# Designing a minibinder against citrate lyase acyl carrier protein

The chosen site on the citrate lyase acyl carrier protein of Bacillota poses a problem of mixed chemistry. Its largely helical surface sets phenylalanine, leucine, alanine and threonine among charged side chains of both signs. A binder must cover the nonpolar groups while leaving the charges either paired or in water.

Target sequence: MKLIRNGTCGSLQSNDCLVKVSKNSSNENKIIIESIVKEEFGEEIQEVIVNKLNELDIESCIVEIEDKGALNFTISARVETAIRRAI

The starting design is a minibinder of 67 residues: SPSLTAEEFKQAILQQPGLLEVVVSDEDVTKVLLKQYFGLSEEQVKELVGSPEFKEVMKELKEIANQ

The two are predicted to dock like this:
Amino acid sequence: MKLIRNGTCGSLQSNDCLVKVSKNSSNENKIIIESIVKEEFGEEIQEVIVNKLNELDIESCIVEIEDKGALNFTISARVETAIRRAI
Amino acid sequence: SPSLTAEEFKQAILQQPGLLEVVVSDEDVTKVLLKQYFGLSEEQVKELVGSPEFKEVMKELKEIANQ
């Protein structure tokens, strides 16, 4: 699937995350992570996002996430929702 | 296949810190969570979300979130 618009889902509240997705000019995914737990869990957050992109068959998008300690289920659901709003 | 009642959904949301605010703020996210976290099929999600019991539960969850 390919993005045709920007998508947004989430909030900056505690235990939540704000996800923004947009088209990438290159034929690859780019993931930009800001998180209050980035040093300890940044790789795990990236893995959650990559797995969701693969599940949705997205090969070219930019995912920007600002994480305030969201659970992996929350991150995954916010990413999927943002993408579904962009396709 | 196992089904999920509206009451079981309510209890699960209230037991998981951080999910109440997410669920009451975004119906699209709720549908995604029903599939991913609770394992419902697309048909099961449609049937549950459209039920009067689920609508009452969402009203109750919104009231709790506003306290």
């Amino acid at each position: 699937m390919k993005l045709i618009r920007n998508g947004t889902c989430g909030s900056l509240q505690s235990n939540d995350c704000l996800v923004k997705v947009s088209k990438n000019s290159s034929n690859e995914n780019k993931i930009i992570i800001e998180s209050i737990v980035k040093e300890e869990f940044g790789e795990e957050i990236q893995e959650v996002i990559v797995n969701k992109l693969n599940e949705l068959d997205i090969e070219s998008c930019i995912v920007e996430i600002e994480d305030k300690g969201a659970l992996n289920f929350t991150i995954s659901a916010r990413v999927e929702t943002a993408i579904r709003r962009a396709i | 296949s196992p089904s999920l009642t509206a009451e079981e959904f309510k209890q699960a949301i209230l037991q998981q810190p951080g999910l109440l605010e997410v669920v009451v703020s975004d119906e699209d996210v709720t549908k995604v969570l029903l599939k991913q976290y609770f394992g419902l099929s697309e048909e099961q999600v449609k049937e549950l979300v459209g039920s009067p019991e689920f609508k009452e539960v969402m009203k109750e969850l919104k009231e709790i979130a506003n306290q």

All structures and binding outcomes described here come from computation, not measurement. Each mutant is compared with the parent, meaning the best design up to that point, and every substitution is in the binder.

At the outset, the binder's third helix places Val29, Val32, Leu33 and Tyr37 against target residues Thr81, Glu80, Ala77 and Phe73, while its Gln36 hydrogen-bonds to Ser76. Binder Asp26 forms salt bridges with the target's Arg78 and Arg85, and binder Asp28 also pairs with Arg85.

## 1. p.Pro17Lys

The p.Pro17Lys mutant is predicted to bind about as well as the parent, which is retained. Proline and lysine alike only graze the target's Leu71 from this loop position, so the added charge seems to have little to act on. Elsewhere, binder Ser25 gains a hydrogen bond to target Arg78, with no evident benefit.

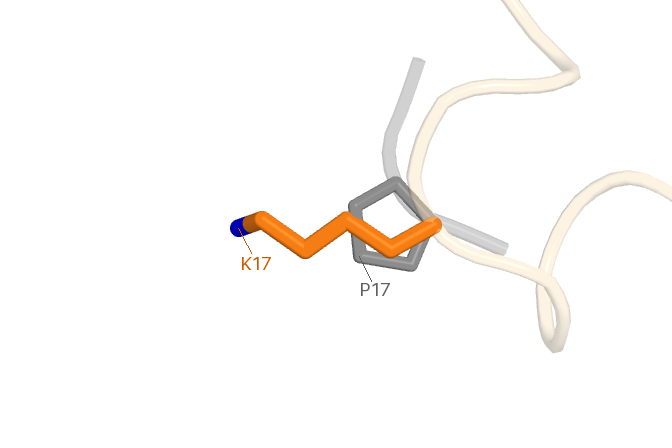
Close-up of p.Pro17Lys, with the old side chain gray and the new one orange; target residues, blue in these views, are too distant to appear here. Dashes in these pictures mark polar contacts in a single prediction; the text goes by what most predictions agree on, which may be fewer bonds.

## 2. p.Val32Gln

Introducing p.Val32Gln is expected to hurt greatly, and it is not kept. In the parent, Val32 of helix 3 rests against the target's Ala77 and Glu80. The mutant cannot be placed reliably on the target, so its contacts are unknown. A longer, polar side chain probably fits poorly where a compact hydrocarbon meets the target helix.

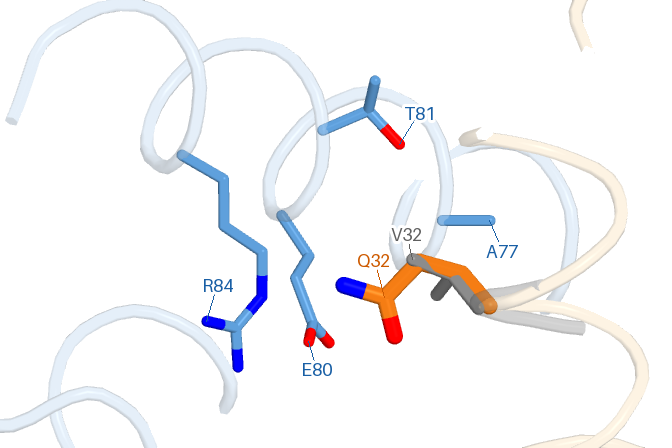
The p.Val32Gln mutant laid onto the parent's pose, with target Ala77, Glu80, Thr81 and Arg84.

## 3. p.Ile13Val

The p.Ile13Val mutant outperforms the parent by a wide margin in silico and replaces it. Neither residue at this position in helix 1 makes a lasting contact with the target. Binder Ser25 gains a hydrogen bond to target Arg78, while binder Gln16 leaves Leu71 and Asp26 loses its salt bridge to Arg78.

These changes do not explain the gain, particularly as the same Ser25 bond accompanied no improvement in mutant 1. Removing a methyl group may instead adjust how the binder's own helices settle together.

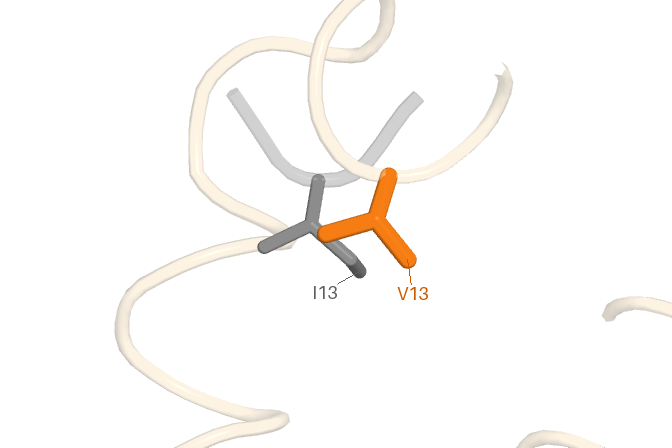
Close-up of p.Ile13Val, with no target residue near enough to be drawn.

## 4. p.Leu19Met

The substitution p.Leu19Met is predicted to boost binding and is carried forward alongside Val13. Both side chains reach from helix 2 to the target's Phe73, so the partner is unchanged. Methionine is unbranched and flexible, with a polarizable sulfur, and may adapt more closely to the aromatic ring.

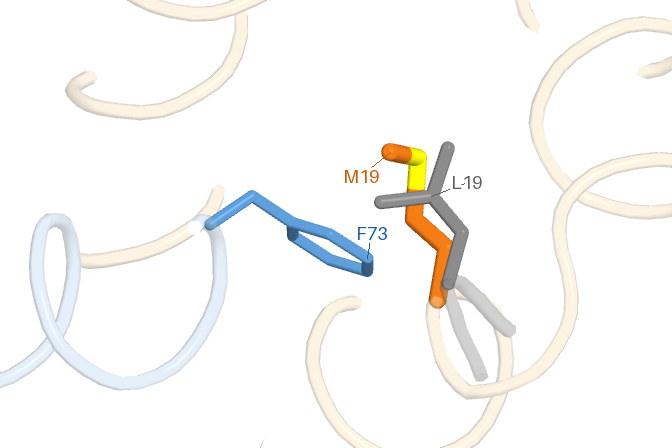
Close-up of p.Leu19Met beside target Phe73.

## 5. p.Asp28Tyr

With p.Asp28Tyr, the design is predicted to bind much worse, so the parent stands. Asp28, in helix 3, lies against the target's Arg85 and forms a salt bridge with it. Tyrosine contacts target Thr81 and Arg84 instead. The new packing apparently cannot repay the loss of a charge pair on this arginine-rich surface.

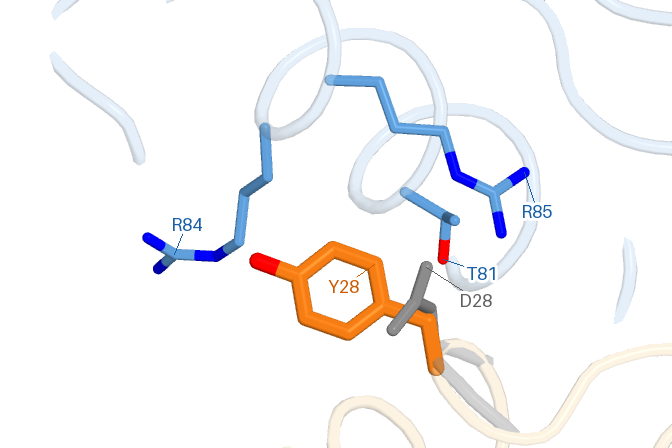
Close-up of p.Asp28Tyr with target Thr81, Arg84 and Arg85.

## 6. p.Val29Ala

The p.Val29Ala mutant performs on a par with the parent in silico and is not adopted. Valine in helix 3 sits against the target's Thr81, whereas alanine only brushes Cys9, Ala77, Arg78 and Thr81. Binder Val22 meanwhile comes to rest on target Arg78. That contact may offset the lost bulk, or the position may simply need little.

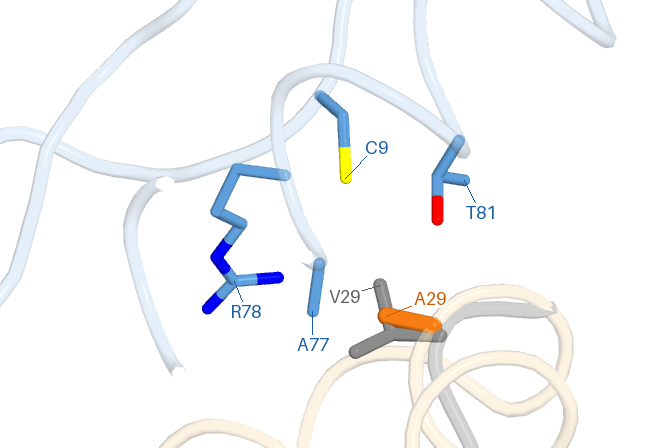
Close-up of p.Val29Ala among target Cys9, Ala77, Arg78 and Thr81.

## 7. p.Val32His

The substitution p.Val32His is predicted to diminish binding sharply and is discarded. Valine's fit against target Ala77 and Glu80 gives way to a complex with no dependable arrangement. Histidine, like glutamine, is both larger and more polar than valine. The two results suggest a tight, nonpolar position, although they cannot separate size from polarity.

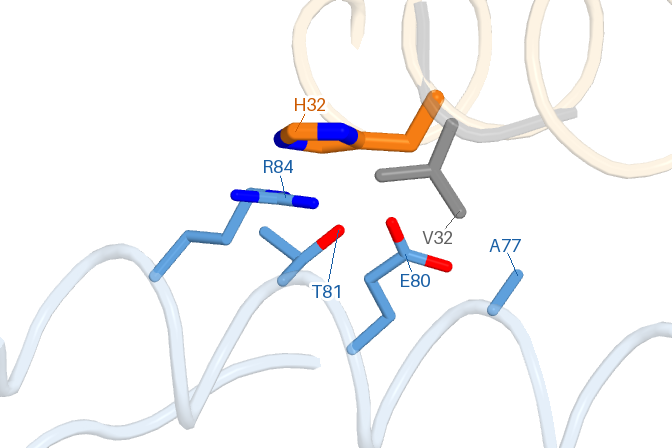
Close-up of p.Val32His with target Ala77, Glu80, Thr81 and Arg84.

## 8. p.Met19Asp

The p.Met19Asp mutant underperforms severely in silico, and methionine stays. The parent's Met19 lies against the target's Phe73, but with aspartate no trustworthy binding mode emerges. A short carboxylate offers the ring little nonpolar surface and is costly to remove from water, which probably accounts for the contrast with leucine and methionine.

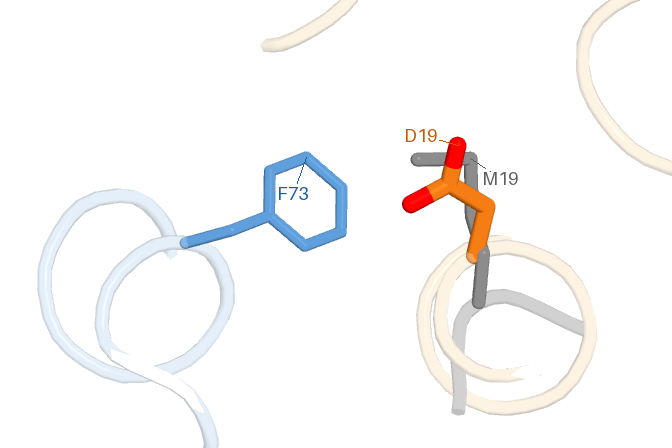
Close-up of p.Met19Asp beside target Phe73.

## 9. p.Asp26Glu

Making p.Asp26Glu is expected to hurt substantially, and the parent is kept. Either acid at this loop position forms a salt bridge with the target's Arg85, but in the mutant, binder Asp28 no longer nestles against that arginine. The extra methylene may disturb how the two acids share their partner. The contacts change little for so large an effect, so this explanation is tentative.

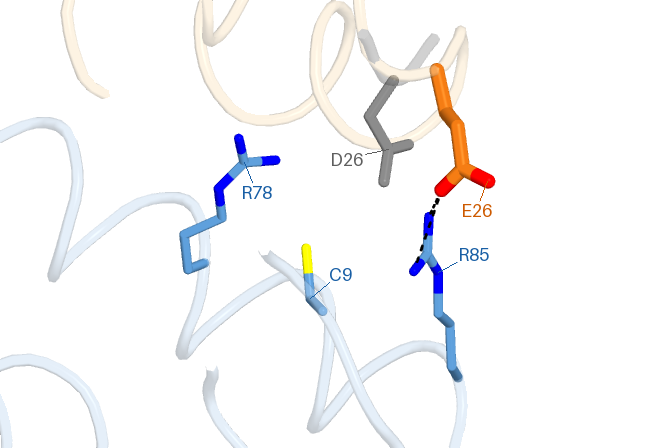
Close-up of p.Asp26Glu with target Cys9, Arg78 and Arg85.

## 10. p.Leu33Ala

The p.Leu33Ala mutant is predicted to bind far worse and is set aside. Leu33 extends from helix 3 to cover the target's Ala77, while alanine makes no consistent contact. Because the target residue is itself so small, the binder presumably has to supply the nonpolar bulk that closes the gap.

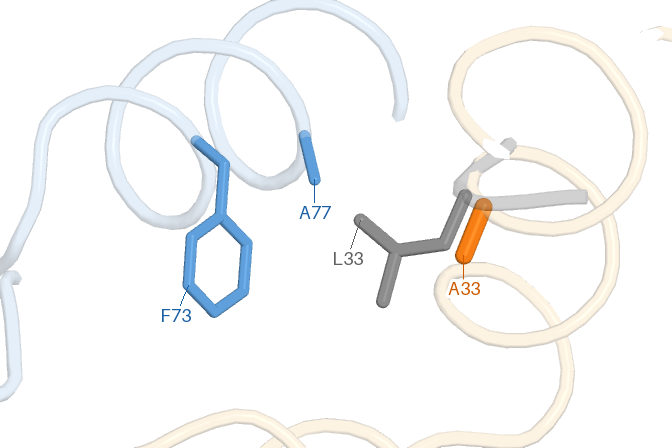
Close-up of p.Leu33Ala with target Phe73 and Ala77.

## 11. p.Val22Glu

The substitution p.Val22Glu is predicted to diminish binding greatly and is not retained. Val22, in helix 2, touches the target's Thr74 and Arg78 only lightly, and the glutamate mutant has no well-defined position on the target. A nearby arginine evidently does not guarantee that an acid is welcome. The charge may be partly buried, or valine may be needed for the binder's own packing.

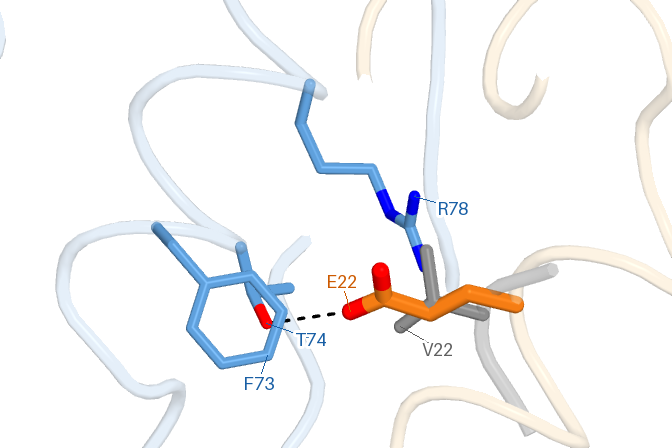
Close-up of p.Val22Glu with target Phe73, Thr74 and Arg78.

## 12. p.Leu33Lys

In silico, p.Leu33Lys underperforms the parent by a large margin and is dropped. Leucine covers target Ala77, whereas the lysine mutant yields no credible complex. Lysine has the reach that alanine lacks, but would bring a charge into a largely nonpolar patch. Together, the two mutants imply that position 33 needs both bulk and hydrophobicity.

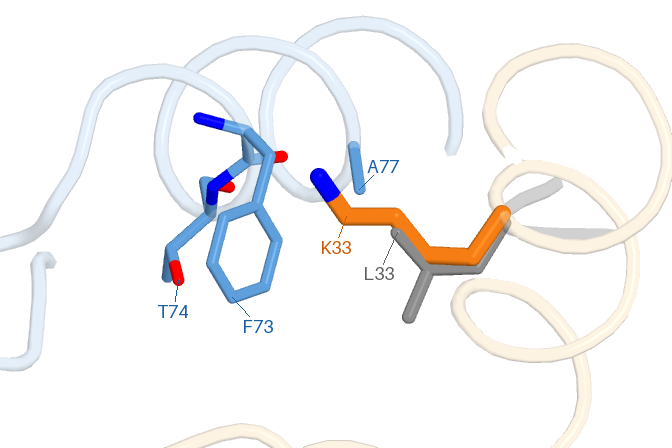
The p.Leu33Lys mutant laid onto the parent's pose, with target Phe73, Thr74 and Ala77.

## 13. p.Gln36Asp

The substitution p.Gln36Asp is expected to help, and it joins Val13 and Met19 in the new parent. From helix 3, glutamine hydrogen-bonds to the target's Lys52, Ser76 and the backbone of Phe73, and lies against Ser76 and Ala77. Aspartate keeps only the hydrogen bond to Ser76, but converts the Lys52 interaction into a salt bridge.

It also sits close to the like charges of target Glu55 and Glu80. The charge pair appears to outweigh both this repulsion and the lost contacts.

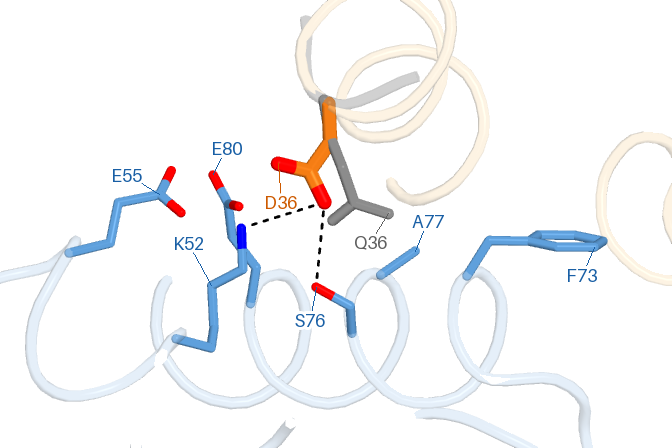
Close-up of p.Gln36Asp with target Lys52, Glu55, Phe73, Ser76, Ala77 and Glu80.

## 14. p.Asp28Phe

The p.Asp28Phe mutant is predicted to bind much worse than the new parent, which remains in place. As tyrosine did, phenylalanine gives up the packing and salt bridge with target Arg85 and lies against Thr81 and Arg84. The similar result without a hydroxyl points to the missing carboxylate, or to the bulk of the ring, as the cause.

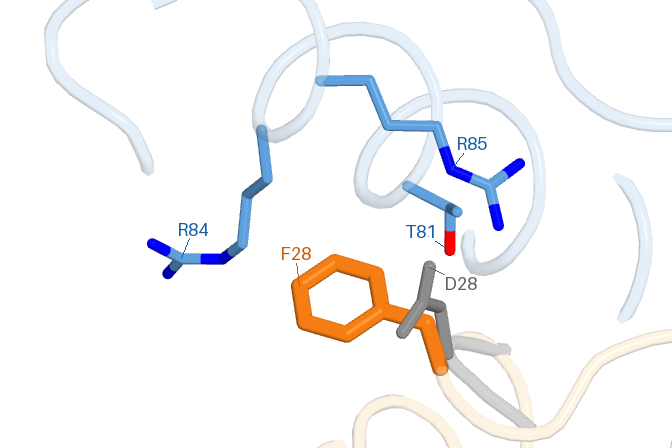
Close-up of p.Asp28Phe with target Thr81, Arg84 and Arg85.

## 15. p.Asp28Tyr

Applied to the parent that now carries Asp36, p.Asp28Tyr is again expected to hurt greatly and is rejected. The ring once more exchanges aspartate's hold on target Arg85 for contact with Thr81 and Arg84. The salt bridge added at position 36 does not appear to make this one dispensable.

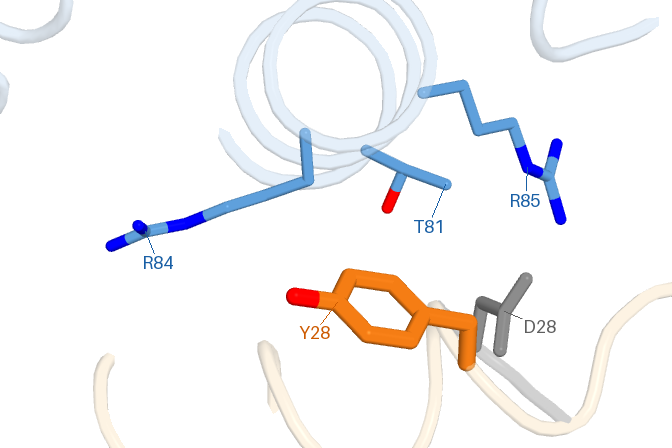
Close-up of p.Asp28Tyr with target Thr81, Arg84 and Arg85.

## 16. p.Glu42Thr

The substitution p.Glu42Thr is expected to make little difference, and the parent is unchanged. Glu42, in helix 4, only skims the target's Arg84, and threonine has no persistent contact. Opposite charges that meet so loosely at the rim are probably well screened by water, in contrast to the close pairing at position 28.

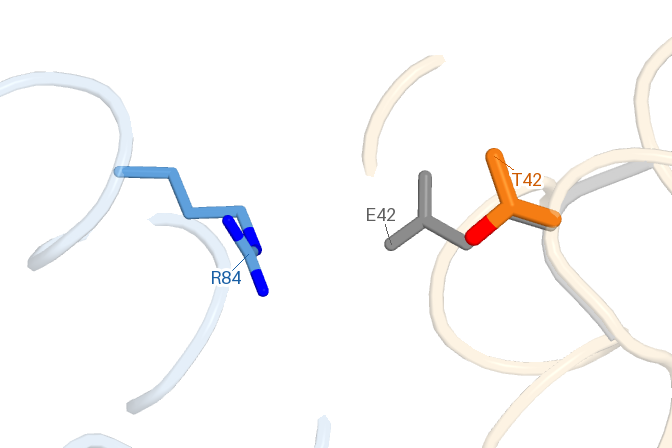
Close-up of p.Glu42Thr near target Arg84.

## 17. p.Tyr37Phe

The p.Tyr37Phe mutant is predicted to bind about equally well, so tyrosine is retained. Either ring in helix 3 rests against the target's Phe73, suggesting that the hydroxyl contributes little. Binder Asp36 loses its hydrogen bond to target Ser76 without an apparent overall cost.

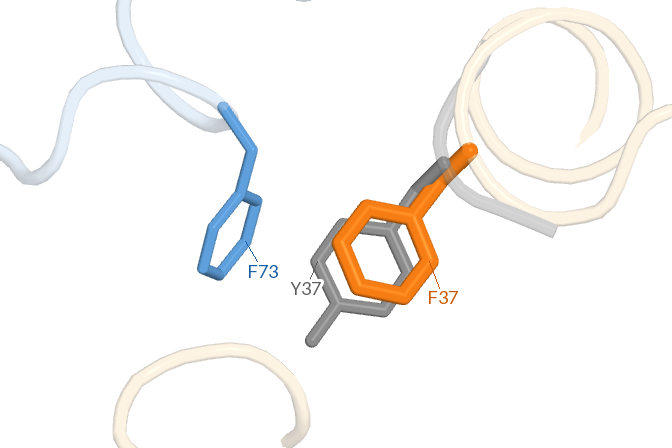
Close-up of p.Tyr37Phe beside target Phe73.

## 18. p.Val29Tyr

Introducing p.Val29Tyr is predicted to diminish binding severely, and it is not kept. Tyrosine leaves valine's partner, target Thr81, for Cys9, Ala77 and Arg78. Its binder neighbors shift too: Val32 gains contact with Thr81, and Leu33 moves from Ala77 to Phe73. Since alanine is tolerated here, the likely problem is excess bulk that displaces helix 3 despite the new contacts.

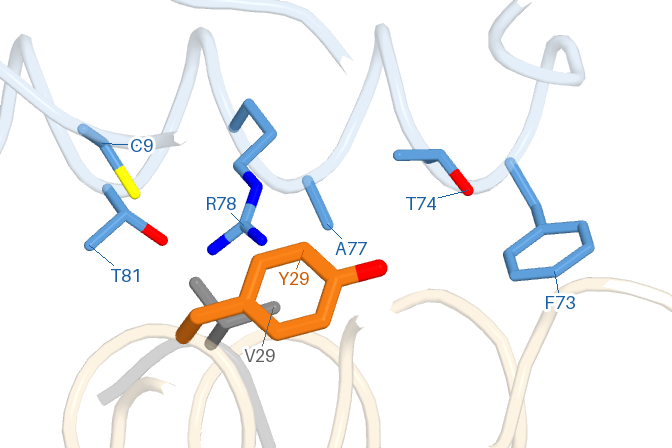
Close-up of p.Val29Tyr with target Cys9, Phe73, Thr74, Ala77, Arg78 and Thr81.

## 19. p.Met19Ser

The p.Met19Ser mutant underperforms in silico, and the parent is kept. Serine still contacts the target's Phe73, and binder Leu33 now reaches that ring too, while Asp36 loses its hydrogen bond to target Ser76. A small polar residue probably covers the ring less well than methionine. Its lack of charge may explain why the penalty is milder than for aspartate.

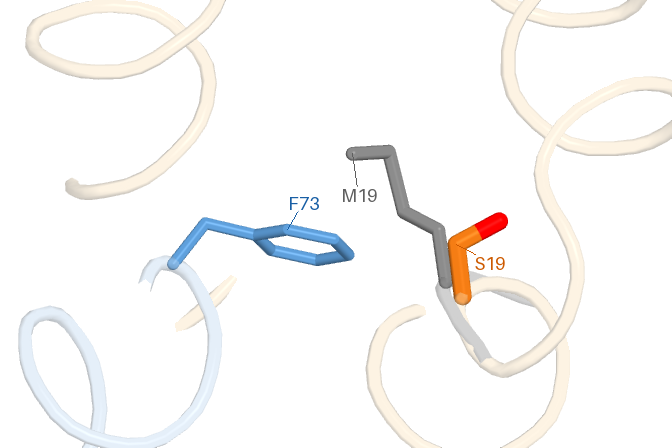
Close-up of p.Met19Ser beside target Phe73.

## The resulting design and the requirements of the site

The best design overall is p.Ile13Val + p.Leu19Met + p.Gln36Asp: SPSLTAEEFKQAVLQQPGMLEVVVSDEDVTKVLLKDYFGLSEEQVKELVGSPEFKEVMKELKEIANQ

It is predicted to bind far better than the starting design, and its interface is modelled with confidence. In this complex, binder Gln16 joins Met19 and Tyr37 around target Phe73, and Asp26 pairs with both Arg78 and Arg85. Binder Lys35 forms salt bridges with target Glu55 and Glu80, which may ease their repulsion of Asp36, although it also lies near the positive Lys52 and Arg84.

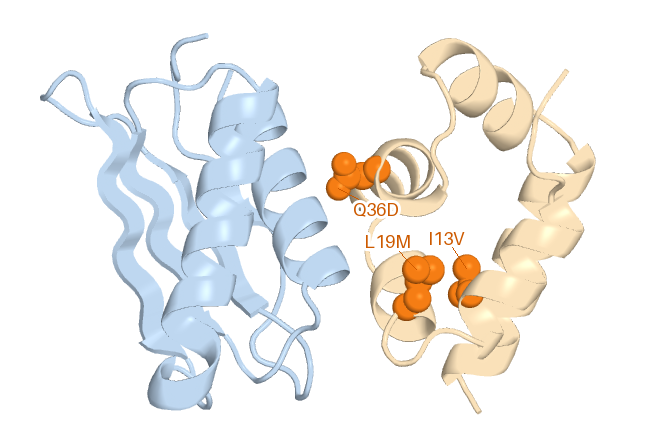
The whole final complex, with the target pale blue, the binder pale orange and the side chains that differ from the start as orange spheres.

The predictions favor a closely fitted nonpolar center. Target Phe73 is best served by methionine at binder position 19, with either tyrosine or phenylalanine at 37. Along the target helix bearing Ala77 and Thr81, they favor leucine at 33, compact valine at 32, and valine or alanine at 29. Valine is also preferred to isoleucine at 13, for reasons that the contacts leave unresolved.

Around that center, the predictions favor short acids facing the target's bases: aspartate at 26 and 28 for Arg85, and at 36 for Lys52. Peripheral positions 17 and 42 tolerate the substitutions tried. The changes to avoid are polar or charged side chains at 19, 32 and 33, glutamate at 22 or 26, truncation at 33, and aromatic rings at 28 or 29.